How do you grip a helical surface where an aromatic ring sits among small polar groups and charged side chains? A binder has to cover the nonpolar parts while giving partners to the polar groups it buries. The target here is a BON domain-containing protein from Actinomycetota, and the binder is a nanobody, numbered sequentially rather than by an antibody scheme. All structures and changes in binding described here are predictions, not measurements.

Target: MTDAPGPYREESLRQALATDPRVMEQELDVSIAGDRVVISGTVPTEDRRAAVTEVARERFPDLQVDNRTIVPTLPASGGEERVT

Starting nanobody: QVQLVESGGGVVQTGDSLMLSCTVSGHTSSIFGMGWFRQTPRKQREFVAAIFVPTGKIIYGNSVKGRFTVSRDNAKNMVYLRMNSLKPEDTAVYFCAVNLRLRGSSGPPIFPEYWGQGTQVTVSS

Predicted structure:
């Protein structure tokens, strides 16, 4: 385990998630407790949700990543009014 | 490659204020995070305050929130910690620390990479 206190590590990951091209999400919440890092908030796609886990694992290989981010559910095909 | 030198430590009394300075030299354009940490002989290093360059976000440790202020002077490559309402519990060696960049795929764990030698702050009752 590193010597850096949890708040610095939490914010460092939040900054990384905000600036990594795979994610680019500035409003995610990060919490480190014990041997886990918990990430929550909303991401626009499942690909970006998966990328959140990838970035977190790269930065905290010694912790368990608990990705609790949510991909919003949209009406079919982005809410188009066309009917089949 | 940065070098960090802390100054401003000393002996003060409970309730006093003190300002620490950190001179940052070297390649400062790649700094990602800048912070202050403190350590006593019998405890692990404690986070005090930090500024993150990408967004300008400032964070404080719970034990100092509301009493300490961190700031940066880009023109002088200086980082400051103003400490108000000092208590005996604030007695420690204070370190300035930075990390230069955040890497997404192969770097070490997110934590400060460069540390100063520290400056002693002693708060008498």

At the start, the nanobody's F37, F47, A50, F52 and P112 surround target Y8, while CDR2 lies along target E11, Q15 and T19. Each trial modifies the parent, meaning the best design so far.

Trial 1, K57->L/I59->H, underperforms badly in silico. In the parent's CDR2, K57 forms a salt bridge with target E11, and I59 rests against target P7 and E11. The variant has no reliable pose, so its contacts are unknown. Leucine cannot pair with a carboxylate and histidine is more polar than isoleucine, so either could be responsible.

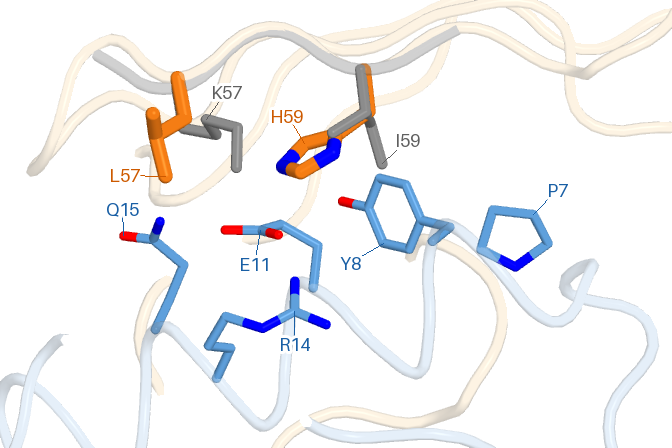
K57->L/I59->H overlaid on the parent's pose near target P7, E11 and R14, with old side chains gray, new ones orange and target residues blue. Throughout, dashed lines are the polar contacts of just the one model drawn; the discussion ignores those that don't recur across predictions.

Trial 2, F32->L/F52->E, also underperforms by a wide margin. F32 in CDR1 covers target S12 and Q15, and F52 in CDR2 spans target Y8, E11, S12 and Q15. Both rings go, and no dependable pose remains. Placing a carboxylate beside target E11 is a plausible extra cost.

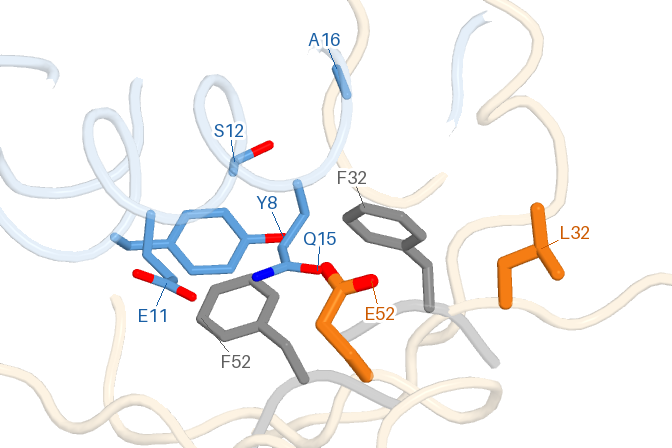
F32->L/F52->E near target Y8, E11, S12 and Q15.

Trial 3, A50->T/K57->S, underperforms in silico, though less severely. Threonine adds a branch where CDR2's small A50 meets target Y8, and serine cannot replace the salt bridge to target E11. With the pose uncertain, crowding and lost charge are both candidates.

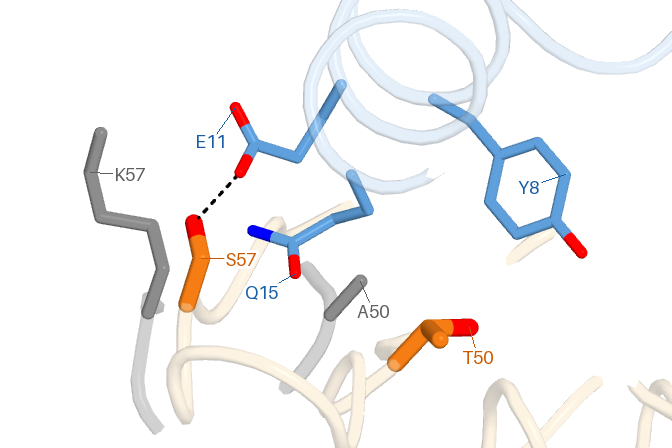
A50->T/K57->S near target Y8, E11 and Q15.

Trial 4, P108->R, outperforms the parent in silico and replaces it. The CDR3 proline has no stable target contact, and the arginine only brushes target E58, R59 and P61. Elsewhere, binder N99 gains packing against target Y8. Attraction to the glutamate or a freer loop might help, but these light contacts do not settle it.

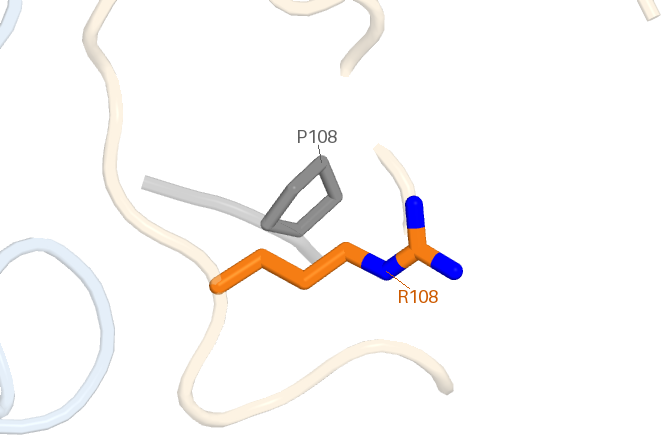
P108->R, with no target residue near enough to draw.

With P112->A, trial 5 underperforms heavily. This CDR3 proline sits against target Y8, and the alanine variant cannot be placed with confidence. Alanine offers less nonpolar surface and less backbone restraint, either of which could matter in this parent.

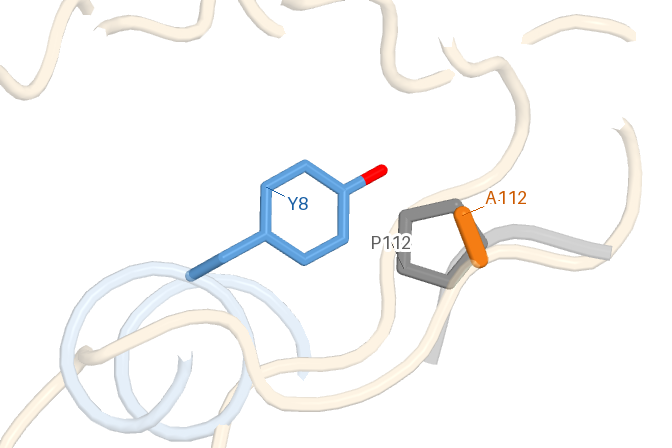
P112->A overlaid on the parent's pose beside target Y8.

Trial 6 brings P54->E/F111->Y and falls far below the parent in silico. P54 in CDR2 lies against target T19, while F111 in CDR3 only grazes target P5 and R9. Both positions become more polar, and without a trustworthy pose the effects cannot be separated.

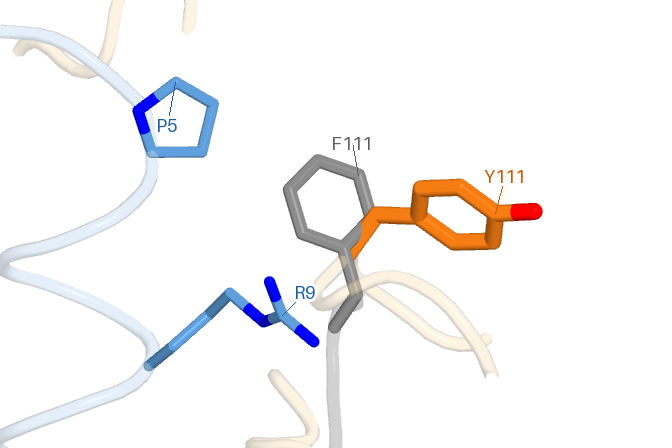
F111->Y overlaid on the parent's pose near target P5 and R9.

Trial 7, M34->V/F111->Y, likewise underperforms sharply. M34 in CDR1 makes only glancing contact with target Y8, and again no clear pose emerges. The tyrosine shared with trial 6 is the natural suspect, perhaps because its hydroxyl is hard to accommodate, but it is never tested alone.

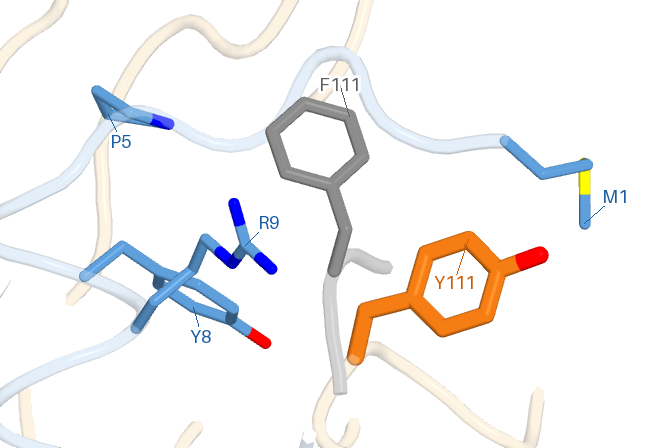
F111->Y near target M1, P5, Y8 and R9.

In trial 8, K57->E/S106->P underperforms by a long way. S106 in CDR3 hardly reaches target E58, though proline could distort its loop. At binder position 57, a salt bridge gives way to likely repulsion from target E11. The pose is unresolved, but leucine, serine and glutamate here have all accompanied losses, suggesting that the positive charge matters.

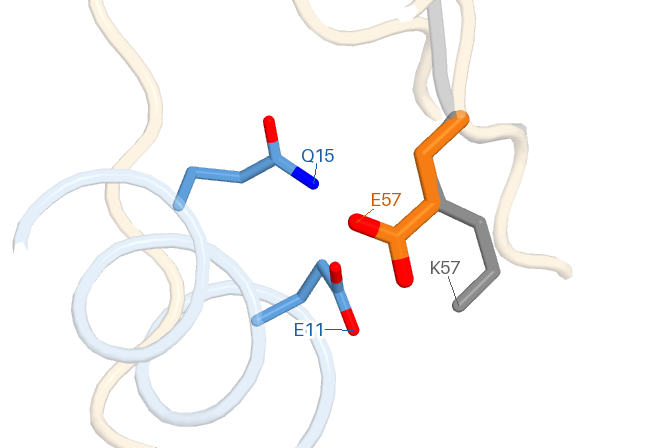
K57->E overlaid on the parent's pose near target E11 and Q15.

Trial 9, P54->E/I110->R, outperforms in silico and becomes the parent. The new glutamate keeps proline's packing against target T19, while the CDR3 arginine gives up isoleucine's contact with target F60 and finds no steady replacement. Binder K57 now leans on target Q15, F111 reaches target S12, and L100 gains a backbone hydrogen bond with target R59, although T55 loses one with target Q15. The benefit may lie in this resettling. The tolerated glutamate also adds to the suspicion of F111->Y in trial 6.

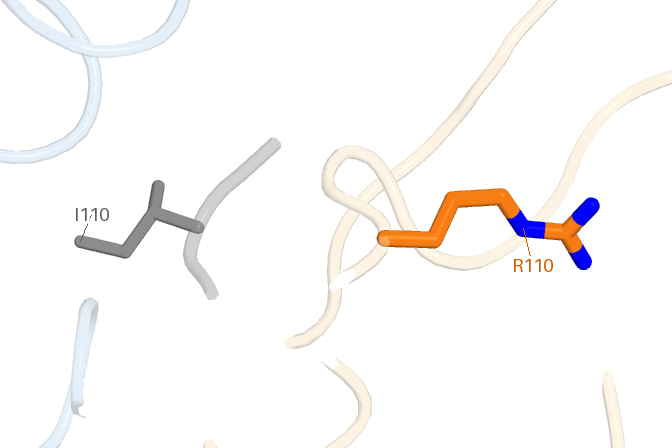
I110->R with the old binder overlaid on the new pose and no target residue near enough to draw.

Trial 10, M34->V/P112->I, outperforms its parent too and is carried forward. By now binder M34 has a backbone hydrogen bond with target Y8, and P112 still lies against that ring. Neither replacement holds a steady target contact, and the pose shifts. Binder G33 and N99 also lose their hydrogen bonds to target Y8, while R101 gains one to target T19 and F111 moves onto target E58. So proline at 112 is not indispensable, despite trial 5. Bulkier isoleucine may support the loop better than alanine, but the partner substitution and the parent also differ.

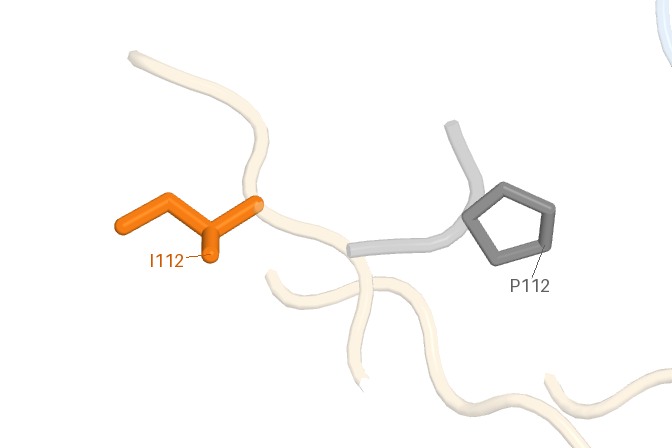
P112->I with the old binder overlaid on the new pose and no target residue near enough to draw.

F32->R/N99->R, in trial 11, underperforms greatly in silico. Binder F32 now covers target Q15 and A16, and N99 in CDR3 lightly touches target Y8, S12 and R59. No convincing pose results. Long cations may be difficult to bury here, especially near the target's arginine.

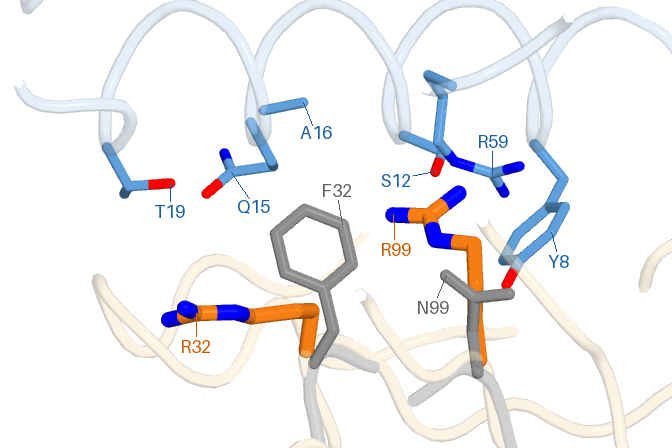
F32->R/N99->R overlaid on the parent's pose near target Y8, Q15, A16 and R59.

Trial 12 tries I59->Y/F111->L and underperforms just as decisively. Binder I59 lies against target E11, and F111 against target E58 and R59. Tyrosine may be too large for the first site, or leucine a poor stand-in for a flat ring at the second. The uncertain pose cannot distinguish them.

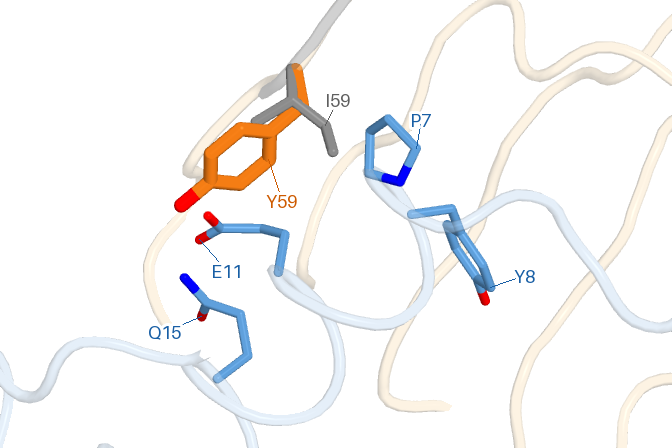
I59->Y overlaid on the parent's pose near target P7, Y8, E11 and Q15.

For trial 13, F52->N/I59->E, the result is another large underperformance in silico. Asparagine cannot match the ring's coverage from target Y8 to Q15, and glutamate would face target E11. The variant lacks a credible pose, consistent with this stretch preferring nonpolar cover.

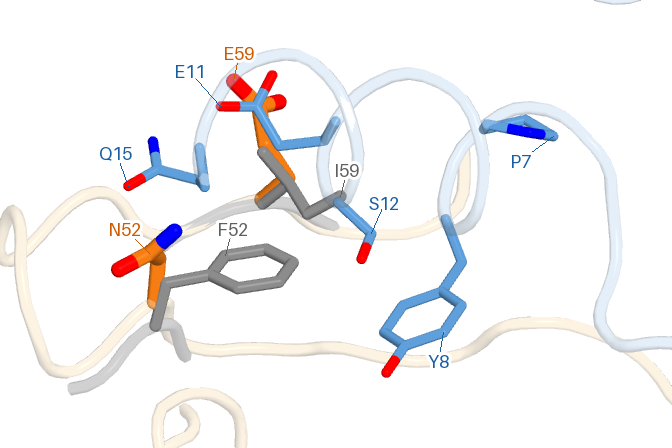
F52->N/I59->E overlaid on the parent's pose near target Y8, E11, S12 and Q15.

Trial 14, G35->P/N99->T, outperforms in silico and takes over as parent. The CDR1 glycine has no lasting target contact, whereas proline packs against target Y8. Threonine turns asparagine's marginal contact into a hydrogen bond with the same tyrosine. Binder F32 also regains target S12, and E113 forms a salt bridge with target R59. Nonpolar cover plus a polar partner suits a tyrosine, though neither substitution can take sole credit.

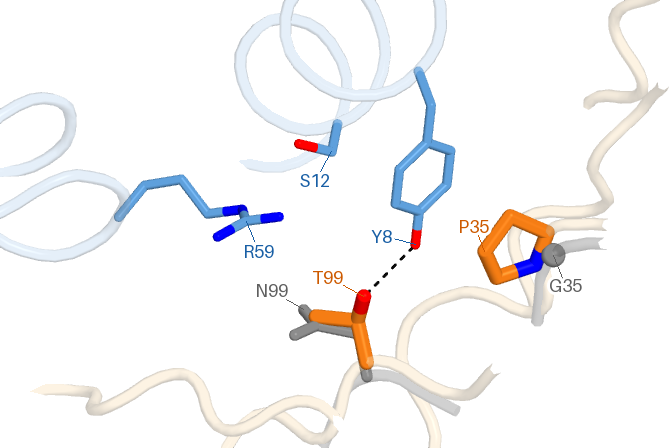
G35->P/N99->T near target Y8, S12 and R59.

Trial 15, E54->R/P109->K, roughly ties in silico, so the parent stays. Arginine at binder position 54 packs against target T19, as glutamate and proline do. In CDR3, P109 only skims target D20, R22 and E58. Lysine forms a salt bridge with target D20 and adds packing and a backbone hydrogen bond with target E58, but it also approaches the positive target R22. That repulsion may offset the gains.

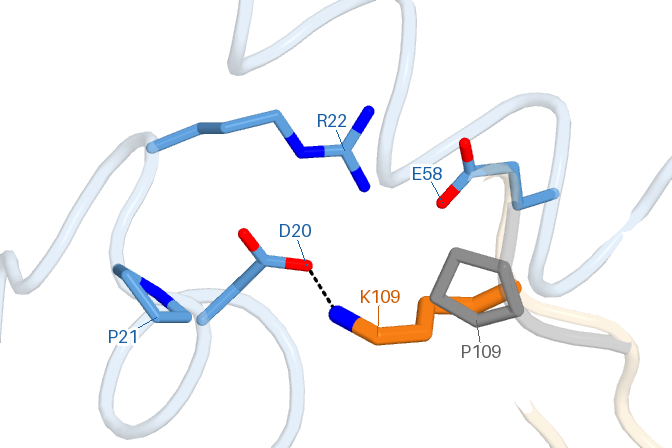
P109->K near target D20, R22 and E58.

Trial 16, F52->R/T99->S, underperforms steeply in silico, leaving the parent in place. Serine keeps the hydroxyl that could bond with target Y8 but lacks threonine's methyl. Arginine could in principle pair with target E11, yet no reliable pose appears. Losing the F52 ring is the likelier cause, since acidic, neutral polar and basic replacements all accompany large losses, although always alongside another substitution.

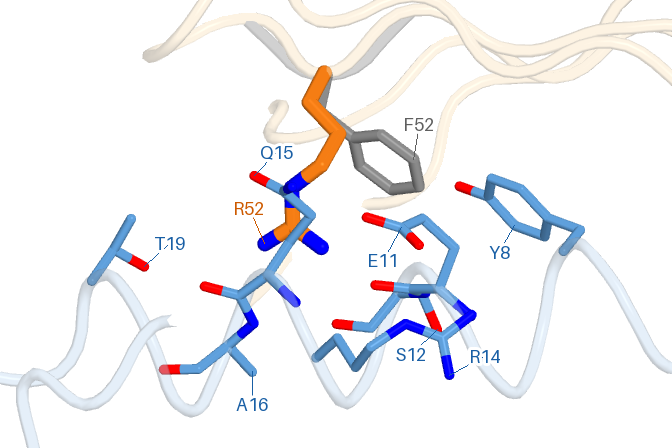
F52->R overlaid on the parent's pose near target Y8, E11, S12 and Q15.

The best design overall comes from trial 14 and far outperforms the start in silico, with a confidently predicted interface. It carries M34->V/G35->P/P54->E/N99->T/P108->R/I110->R/P112->I. In this model, binder R108 forms salt bridges with the target's E54 and E58.

Final nanobody: QVQLVESGGGVVQTGDSLMLSCTVSGHTSSIFGVPWFRQTPRKQREFVAAIFVETGKIIYGNSVKGRFTVSRDNAKNMVYLRMNSLKPEDTAVYFCAVTLRLRGSSGRPRFIEYWGQGTQVTVSS

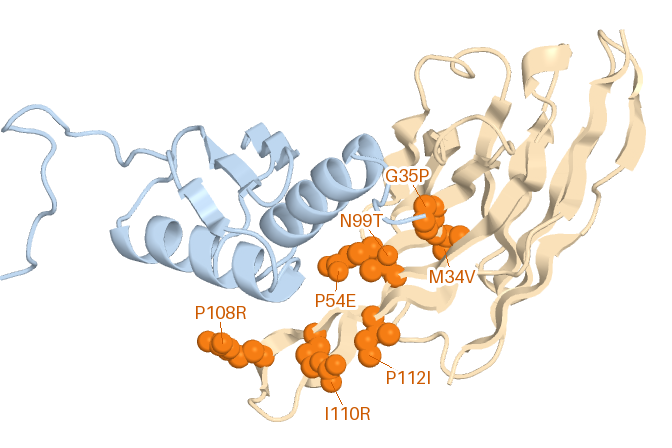
The final complex, with the target pale blue, the binder pale orange and side chains that differ from the start as orange spheres.

The predictions favor a binder that encloses target Y8 with nonpolar side chains (P35, F37, F47, A50 and F52) and offers it a compact hydrogen-bonding partner (T99). Further along that helical face, they favor aromatic cover from binder F32 and F52, a cation at 57 and isoleucine at 59 beside target E11, and hydrogen bonds from binder T55 and R101 to target Q15 and T19. Around target E54, E58 and R59, the preferred design combines the ring of F111 with complementary charges from R108 and E113. Binder position 54 accepts either charge.

The changes to avoid, with the caveat that they were tested in pairs, are replacing binder F32, F52 or F111, removing the positive charge at 57, placing acids beside target E11, and putting arginine at 99. Shrinking binder position 112 to alanine is also disfavored, and that result comes from a single substitution.